Shaping a small binder for a NUDIX domain protein

A proline sits at the start of a helix, offering its ring as a small nonpolar ledge. It belongs to our target, a NUDIX domain-containing protein from Phyllobacteriaceae, and our binder is a miniprotein of 63 residues. Every structure and binding effect here is inferred by computation, and none has been observed.

Here is the target: MANAPIPAVSVVLRKGDAFLLVKRGRAPNLGLWAFPGGKVEAGESLEDAVRRELLEETGLSATDYRLLRMIPLVGDWGSFHLHVFSAVANGANPTAGDDAAEVGWFAVDAMEDLPATPSTIEVAREILGQGVSLTRHDTPAGCPS

And here is the starting binder: PRRFSGYVEFAQRDPAAHAAFEEADRLYDAGDIEGVRRVFRRGIRETENRQLRRVYKRLLEEV

The two are predicted to dock like this:
């Protein structure tokens, strides 16, 4: 019998061409840099969970939450549905919280020198338009509205 | 619970990383810390992924 995937959330905040990342202080991804986020708790909506995680991990709040995508994570350890949001931070001075070892703003080039999750790098590049090599041509021109 | 299995995104994308984390878990559970270190050193030498190489380096420092 297949278990239902565990819902999780993360949030992309930008300051110019830099992204807010946290260094995970516990498993999964212990010691990796990733967007702020975590598991959805019982009785929480996705947005409530992501607001809580952002505040707990960074001390920041944000507005204009928008769901960007869901990334399924499946392996021997179980399965998660990671719901990635974007939002607009109401400040730029984060403070690392209980579950994060460190927090900071990183440009994509600096992120490549971090032990970061692959999806963190990929999402950041996609948002900045650095995914021009994802097909044999840039963005396919045959998708008119 | 496995100590190194939580690096899911690397394991999903890279069979060598998946095998390395599983081997490291087995060796760690057996108390063979030198074996764990050997696995991570091999990963550092062999991976072409900059983020994964840094993960292996950090894990090597912690064991």
């Amino acid at each position: 019998m297949a278990n239902a995937p565990i819902p999780a959330v993360s949030v992309v905040l930008r300051k110019g061409d830099a992204f807010l990342l946290v260094k995970r202080g516990r498993a999964p991804n212990l010691g990796l840099w990733a967007f702020p986020g975590g598991k959805v708790e019982a009785g929480e909506s996705l947005e409530d969970a992501v607001r809580r995680e952002l505040l707990e991990e960074t001390g920041l709040s944000a507005t204009d939450y928008r769901l960007l995508r869901m990334i399924p994570l499946v392996g021997d350890w179980g399965s998660f549905h990671l719901h990635v949001f974007s939002a607009v931070a109401n400040g730029a001075n984060p403070t690392a919280g209980d579950d994060a070892a460190e927090v900071g703003w990183f440009a994509v080039d600096a992120m490549e020198d971090l032990p970061a999750t692959p999806s963190t790098i990929e999402v950041a590049r996609e948002i900045l338009g650095q995914g021009v090599s994802l097909t044999r041509h840039d963005t396919p021109a045959g998708c008119p509205s | 619970p496995r100590r190194f299995s939580g690096y899911v995104e690397f394991a999903q994308r890279d069979p060598a990383a998946h095998a390395a984390f599983e081997e490291a878990d087995r060796l760690y559970d057996a108390g063979d810390i030198e074996g764990v270190r050997r696995v991570f050193r091999r990963g550092i030498r062999e991976t072409e992924n900059r983020q994964l190489r840094r993960v292996y380096k950090r894990l090597l420092e912690e064991v």

That proline is the target's Pro118, and the binder's first helix lies against it. The binder's opening loop meets target residues Asn29, Leu30 and Leu32, while its fourth helix runs along target residues 112 to 115. Each step replaces binder residues in the working design, our best so far, and is judged against it.

We begin with F10A, E22V and R58E, which together are predicted to compromise affinity severely. The binder's Phe10 packed on the target's Leu32 and Pro118, Glu22 sat near the like-charged Asp76, and Arg58 touched Gly31. No reliable pose emerges. Losing the ring could be costly, but we cannot single it out.

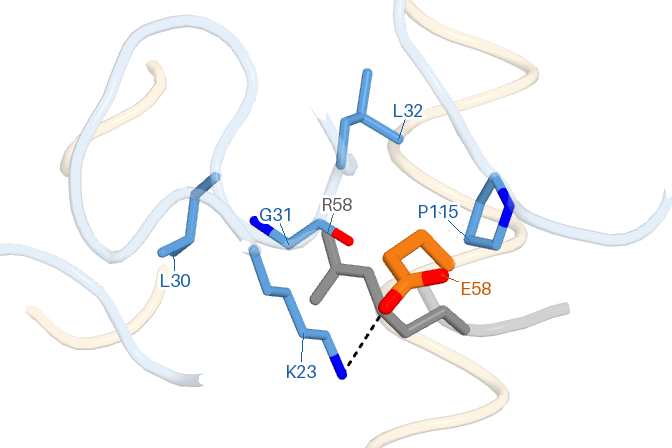
R58E near target Gly31 and Pro115, with the old side chain gray, the new one orange and target residues blue. Each close-up shows one of several predicted models, with close polar atoms joined by dashes; the text counts only contacts that most of the models share.

Taken together, F10A, Q12W and E22V appear to disfavor binding in the model. Again the ring goes, and a bulky tryptophan replaces the glutamine that lay on the target's Leu73. The pose is too uncertain to interpret, and we keep the starting design.

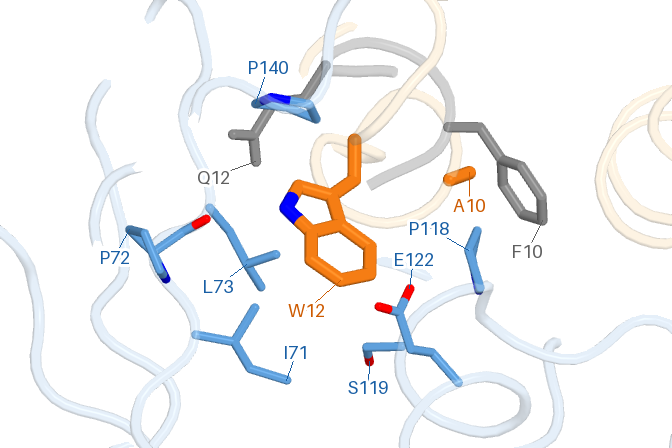
Q12W and F10A with target Leu73, Pro118 and their neighbors.

R13H makes predicted binding much weaker. The binder's Arg13 lay across the target's Pro118 and formed a salt bridge with Glu122. Histidine is shorter and mostly uncharged, so it probably cannot do both jobs, though we have no dependable pose to check.

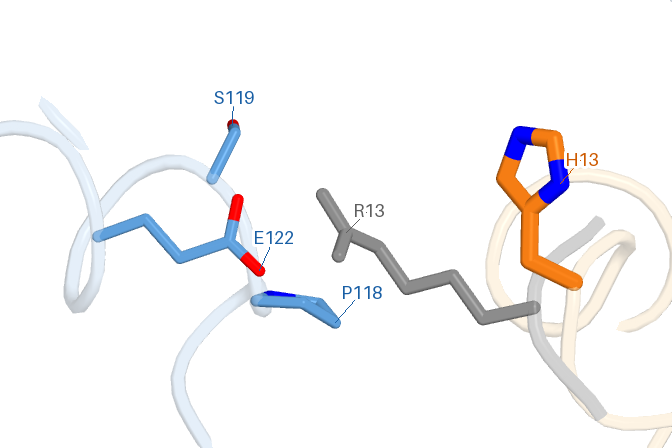
R13H, laid onto the earlier pose, with target Pro118, Ser119 and Glu122.

The combination of E22R, A24L and R58M is predicted to boost affinity greatly. At binder position 22, a like-charge clash with the target's Asp76 becomes a salt bridge. Met58 keeps the contact with Gly31 and adds Pro115, a good partner for a greasy side chain, while Leu24 has no steady contact. The binder's Gln51 also gains a hydrogen bond to the backbone of Ala116. The credit cannot be divided, and all three enter the working design.

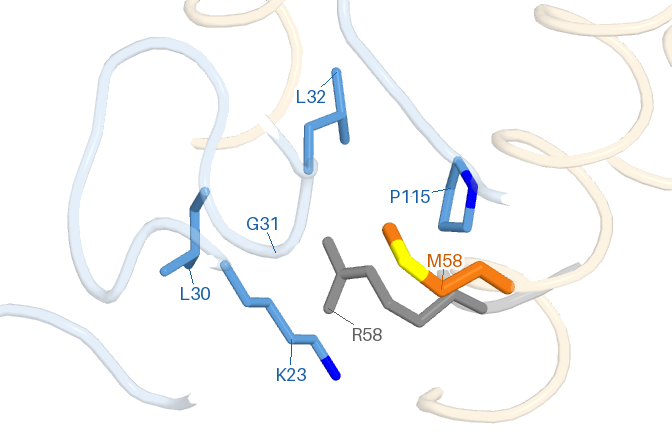
R58M with target Gly31, Leu32 and Pro115.

As a pair, E9M and R50K appear to disfavor modelled binding strongly, leaving no trustworthy pose. The binder's Glu9 packed among the target's Leu73, Pro118 and Ser119, hydrogen bonding to both the backbone and side chain of that serine, while Arg50 rested on Glu112. Methionine cannot replace those bonds, which makes it a suspect.

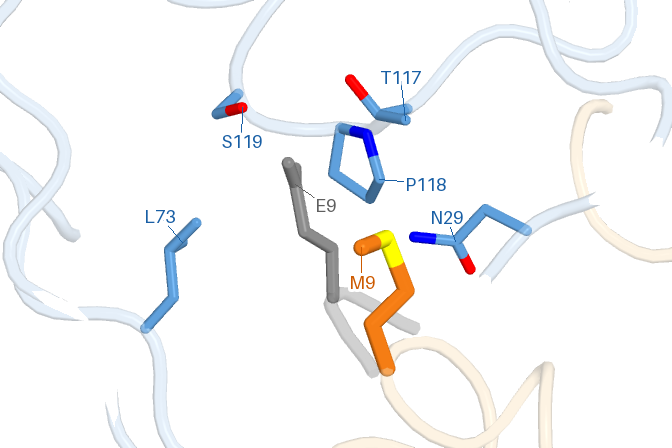
E9M with target Leu73, Pro118 and Ser119.

R50E makes predicted binding essentially no different. The binder's Arg50 touched the target's Glu112, and the glutamate has no lasting partner. Since even a charge reversal is tolerated, that contact probably contributes little. The working design keeps arginine.

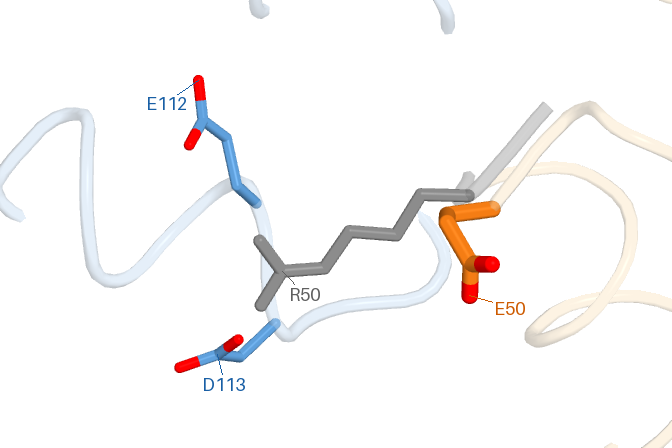
R50E with target Glu112 and Asp113.

The E9S mutation is predicted to compromise affinity sharply. The binder's Ser9 hydrogen bonds to the target's Asn29 and touches Thr117, but the links to Ser119 and the packing on Leu73 and Pro118 disappear, as does Gln51's bond to Ala116. This position seems to need both glutamate's reach and its carboxylate.

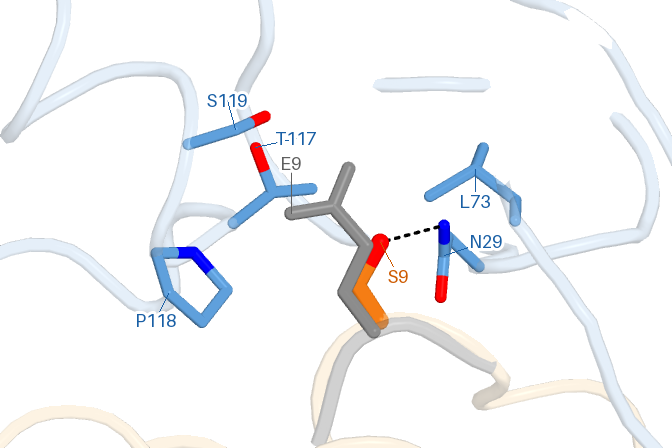
E9S with target Asn29, Thr117 and Ser119.

Taken on its own, Y7E appears to disfavor binding heavily in the model. The binder's Tyr7 packed on the target's Asn29, Leu30 and Leu32 and hydrogen bonded to the Leu30 backbone. Glutamate instead touches Trp77, the pose shifts, and the binder's Gly6 and Gln51 lose their hydrogen bonds to the target. The tyrosine probably helps hold the whole binder in register.

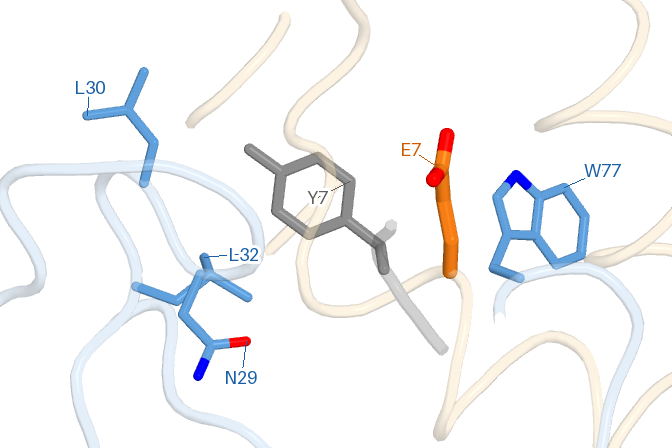
Y7E with target Asn29, Leu30, Leu32 and Trp77.

P1M, Q12F and R22Y together make predicted binding much weaker. Binder position 1 has no steady contact either way. Phe12 packs on the target's Leu73 and Val74 but cannot make glutamine's hydrogen bonds to the Pro72 and Val74 backbone. Tyr22 trades the Asp76 salt bridge for contact with Trp77, and the binder's Gly6 and Phe10 let go of Asn29 and Leu32 respectively. Aromatic packing seems a poor exchange for these polar links.

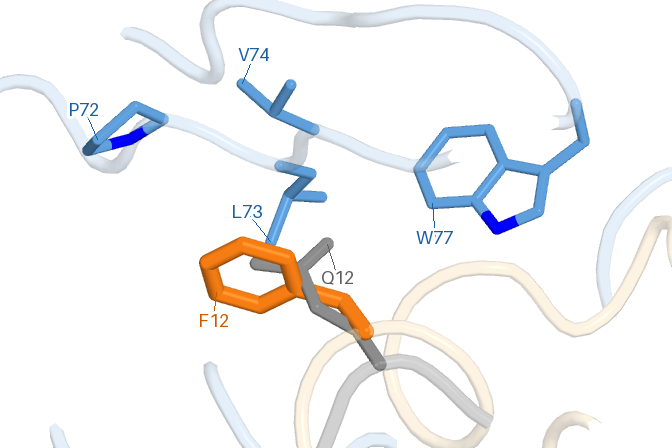
Q12F with target Pro72, Leu73, Val74 and Trp77.

The set R2H, R3K and R13K is predicted to compromise affinity. The binder's His2 picks up the target's Trp77, and position 3 remains without a steady partner. Lys13 keeps the Glu122 salt bridge but leaves Pro118, and Phe10 comes off Leu32. Charge alone may not suffice at position 13, although lysine is not tested separately.

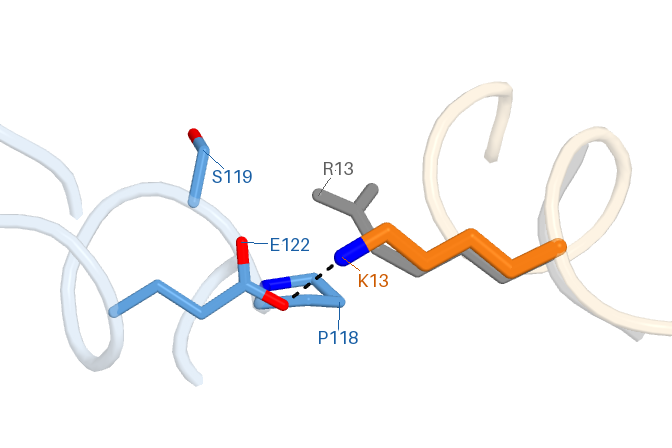
R13K with target Pro118, Ser119 and Glu122.

Taken as a group, R50N, R54Y and M58H appear to disfavor modelled binding strongly. All lie on the binder's fourth helix, where Arg50 touched the target's Glu112, Arg54 lay on Asp113 and Leu114 with a bond to the Asp113 backbone, and Met58 covered Gly31 and Pro115. Rigid rings may fit poorly here, but without a credible pose that is a guess.

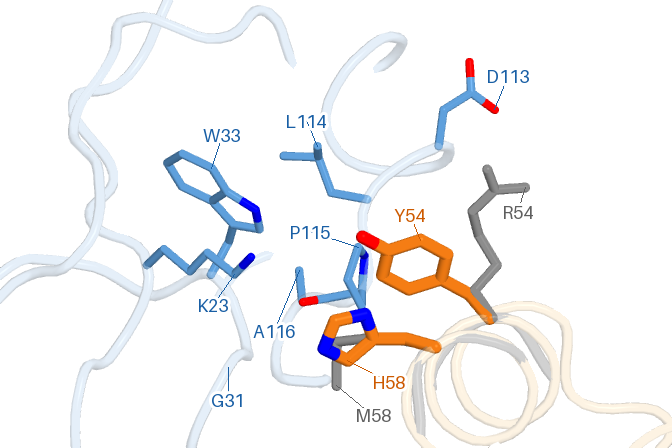
R54Y and M58H, laid onto the earlier pose, with target Gly31, Asp113, Leu114 and Pro115.

F10L makes predicted binding weaker. The binder's Phe10 spanned the target's Leu32 and Pro118, whereas leucine reaches only the proline. Being hydrophobic is apparently not enough, and the broader ring stays.

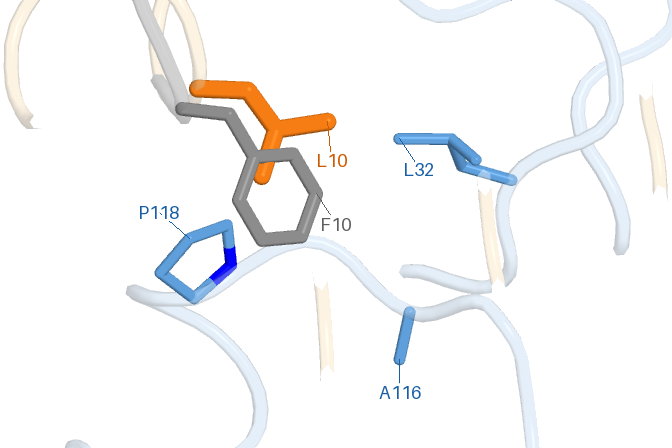
F10L with target Leu32, Ala116 and Pro118.

The R54L mutation is predicted to boost affinity. The binder gives up a hydrogen bond to the target's Asp113 backbone, but leucine keeps the packing on Asp113 and Leu114 and adds Pro115. Nearby, the binder's Arg50 gains a bond to the Glu112 backbone. Despite its acidic residues, this patch seems to suit a compact aliphatic side chain. Leu54 joins the working design.

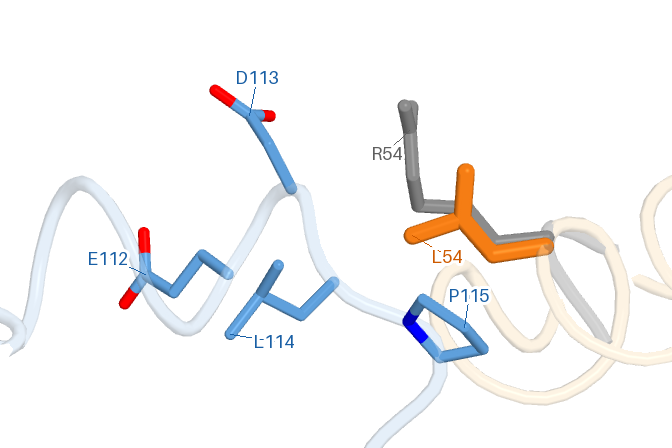
R54L with target Glu112, Asp113, Leu114 and Pro115.

Taken together, R2F and V39A appear to favor binding in the model. The binder's Arg2 only grazed the target's Trp77, whereas Phe2 settles on Leu30, a natural nonpolar partner. Position 39 has no steady contact before or after. Around them, the binder's Val8 moves from Trp77 to Leu73 and Gly75, Glu9 packs on Ser119, Gly6 loses its bond to Asn29, and Tyr7 stops packing on Leu30. We carry both replacements forward.

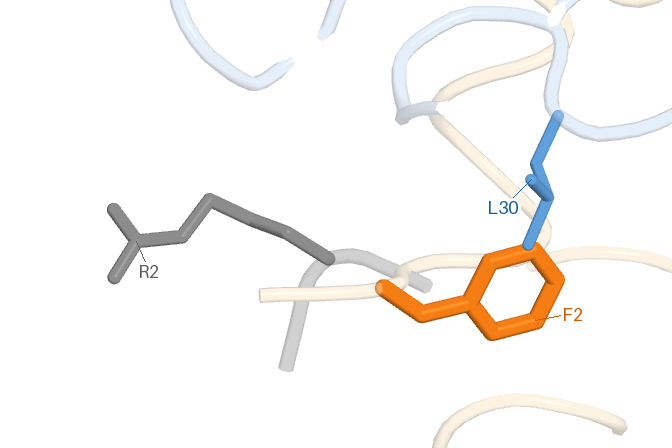
R2F with target Leu30, the old binder laid onto the new pose.

F10L, tried in this new background, makes predicted binding much weaker. Either side chain now packs only on the target's Pro118, and the binder's Val8 regains Trp77. These contacts do not explain so large a loss, but the preference for phenylalanine holds.

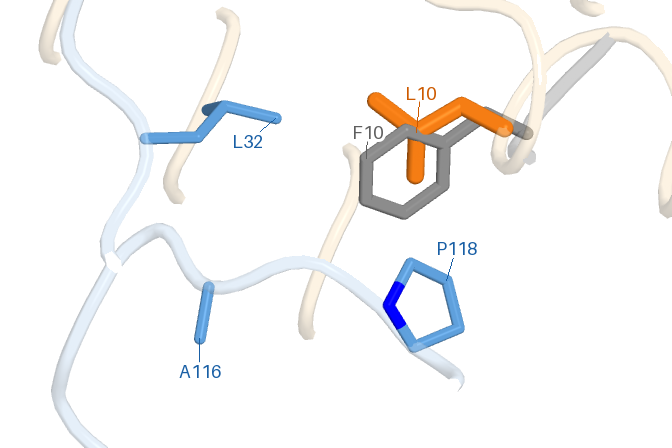
F10L in the updated design, with target Leu32, Ala116 and Pro118.

The F2R mutation is predicted to compromise affinity. The restored arginine leaves the target's Leu30 for hydrogen bonds with Asp76 and Trp77, and the binder's Val8 slips off Leu73. Because Ala39 is still present, this isolates position 2 and suggests that Phe2 itself contributes.

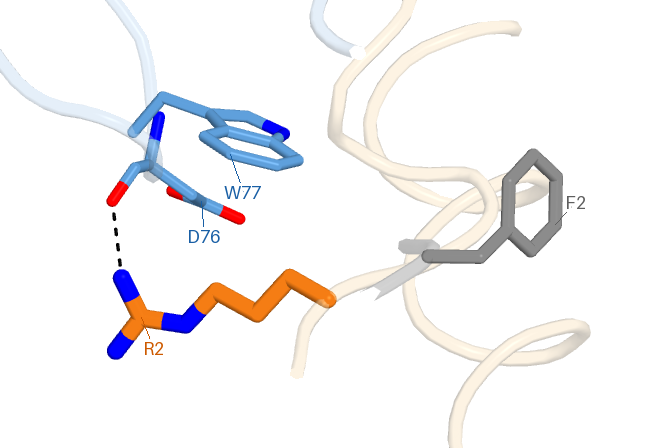
F2R with target Asp76 and Trp77, the old binder laid onto the new pose.

Taken on its own, Y7L appears to disfavor modelled binding. Leucine still touches the target's Asn29 but misses Leu32 and has no hydroxyl for the Leu30 backbone. The binder's Phe2 also loses Leu30, so the tyrosine may support its neighbor as well. We keep Tyr7.

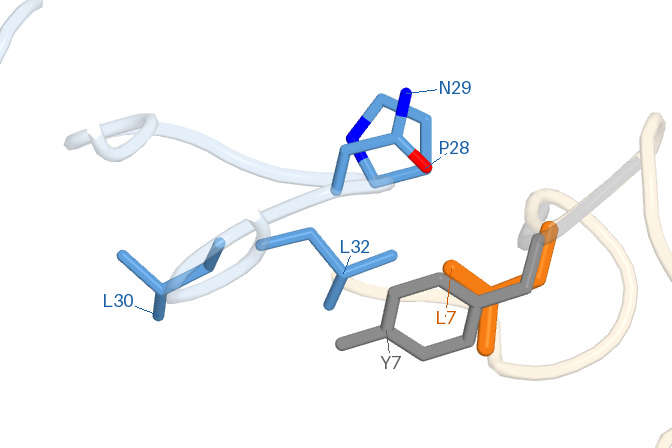
Y7L with target Pro28, Asn29, Leu30 and Leu32.

R3I makes predicted binding about the same. The binder's Arg3 now lies on the target's Trp77, and isoleucine only brushes it. That contact seems dispensable, and the working design is unchanged.

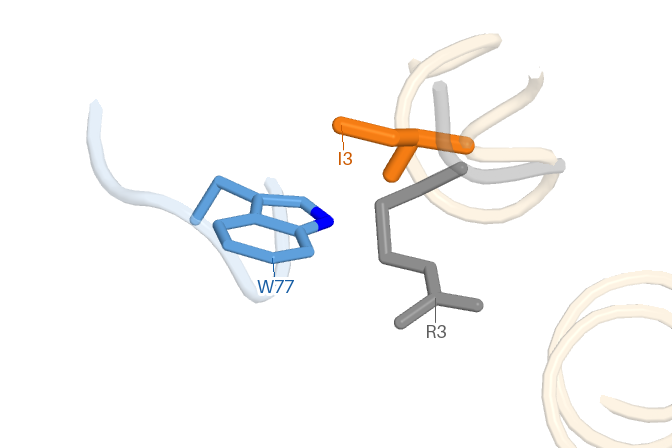
R3I with target Trp77.

The V8S mutation is predicted to compromise affinity severely. The binder's Val8 packed on the target's Leu73 and Gly75, while serine makes only glancing contact with Val74, Gly75 and Trp77. A small polar side chain probably leaves this nonpolar spot unfilled.

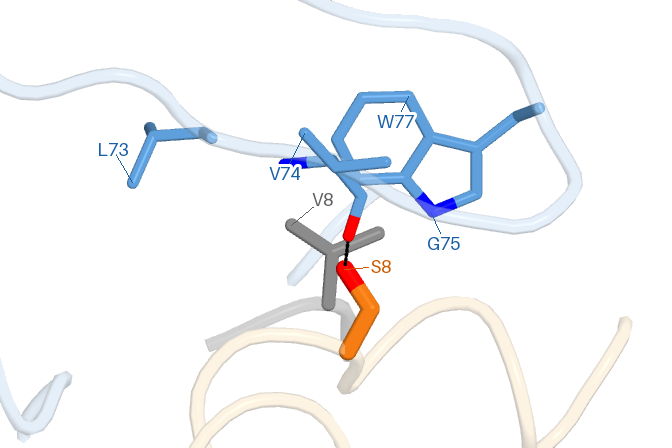
V8S with target Leu73, Val74, Gly75 and Trp77.

The best design overall therefore carries R2F, E22R, A24L, V39A, R54L and R58M. It is predicted to bind far better than the start, with a confidently modelled interface.

Here is its sequence: PFRFSGYVEFAQRDPAAHAAFRELDRLYDAGDIEGVRRAFRRGIRETENRQLRLVYKMLLEEV

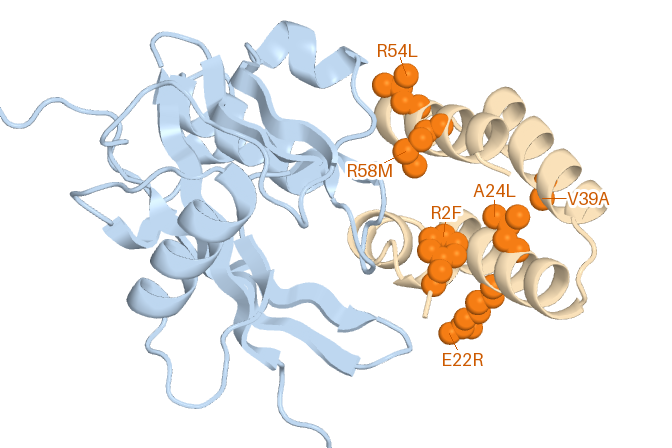
The final complex, with the target pale blue, the binder pale orange and side chains that differ from the start as orange spheres.

So what does this target want? Along the binder's opening loop and first helix, the predictions favor phenylalanine at 2 against the target's Leu30, tyrosine at 7 for packing and a backbone hydrogen bond, and valine at 8 against Leu73. Around the target's Pro118, they favor glutamate at 9 bonded to Ser119, phenylalanine at 10, and arginine at 13 reaching Glu122. On the fourth helix, they favor leucine at 54 against the target's Pro115.

With less certainty, since these changed only in groups, they favor glutamine at 12 for the target's backbone, arginine at 22 opposite Asp76, and methionine at 58. Binder positions 3 and 50 tolerate the single replacements tried. What the predictions discourage is shrinking the side chains at 7 through 10, putting histidine at 13, and, more tentatively, placing an acid beside the target's Asp76 or trading the polar links at 12 and 22 for aromatic bulk.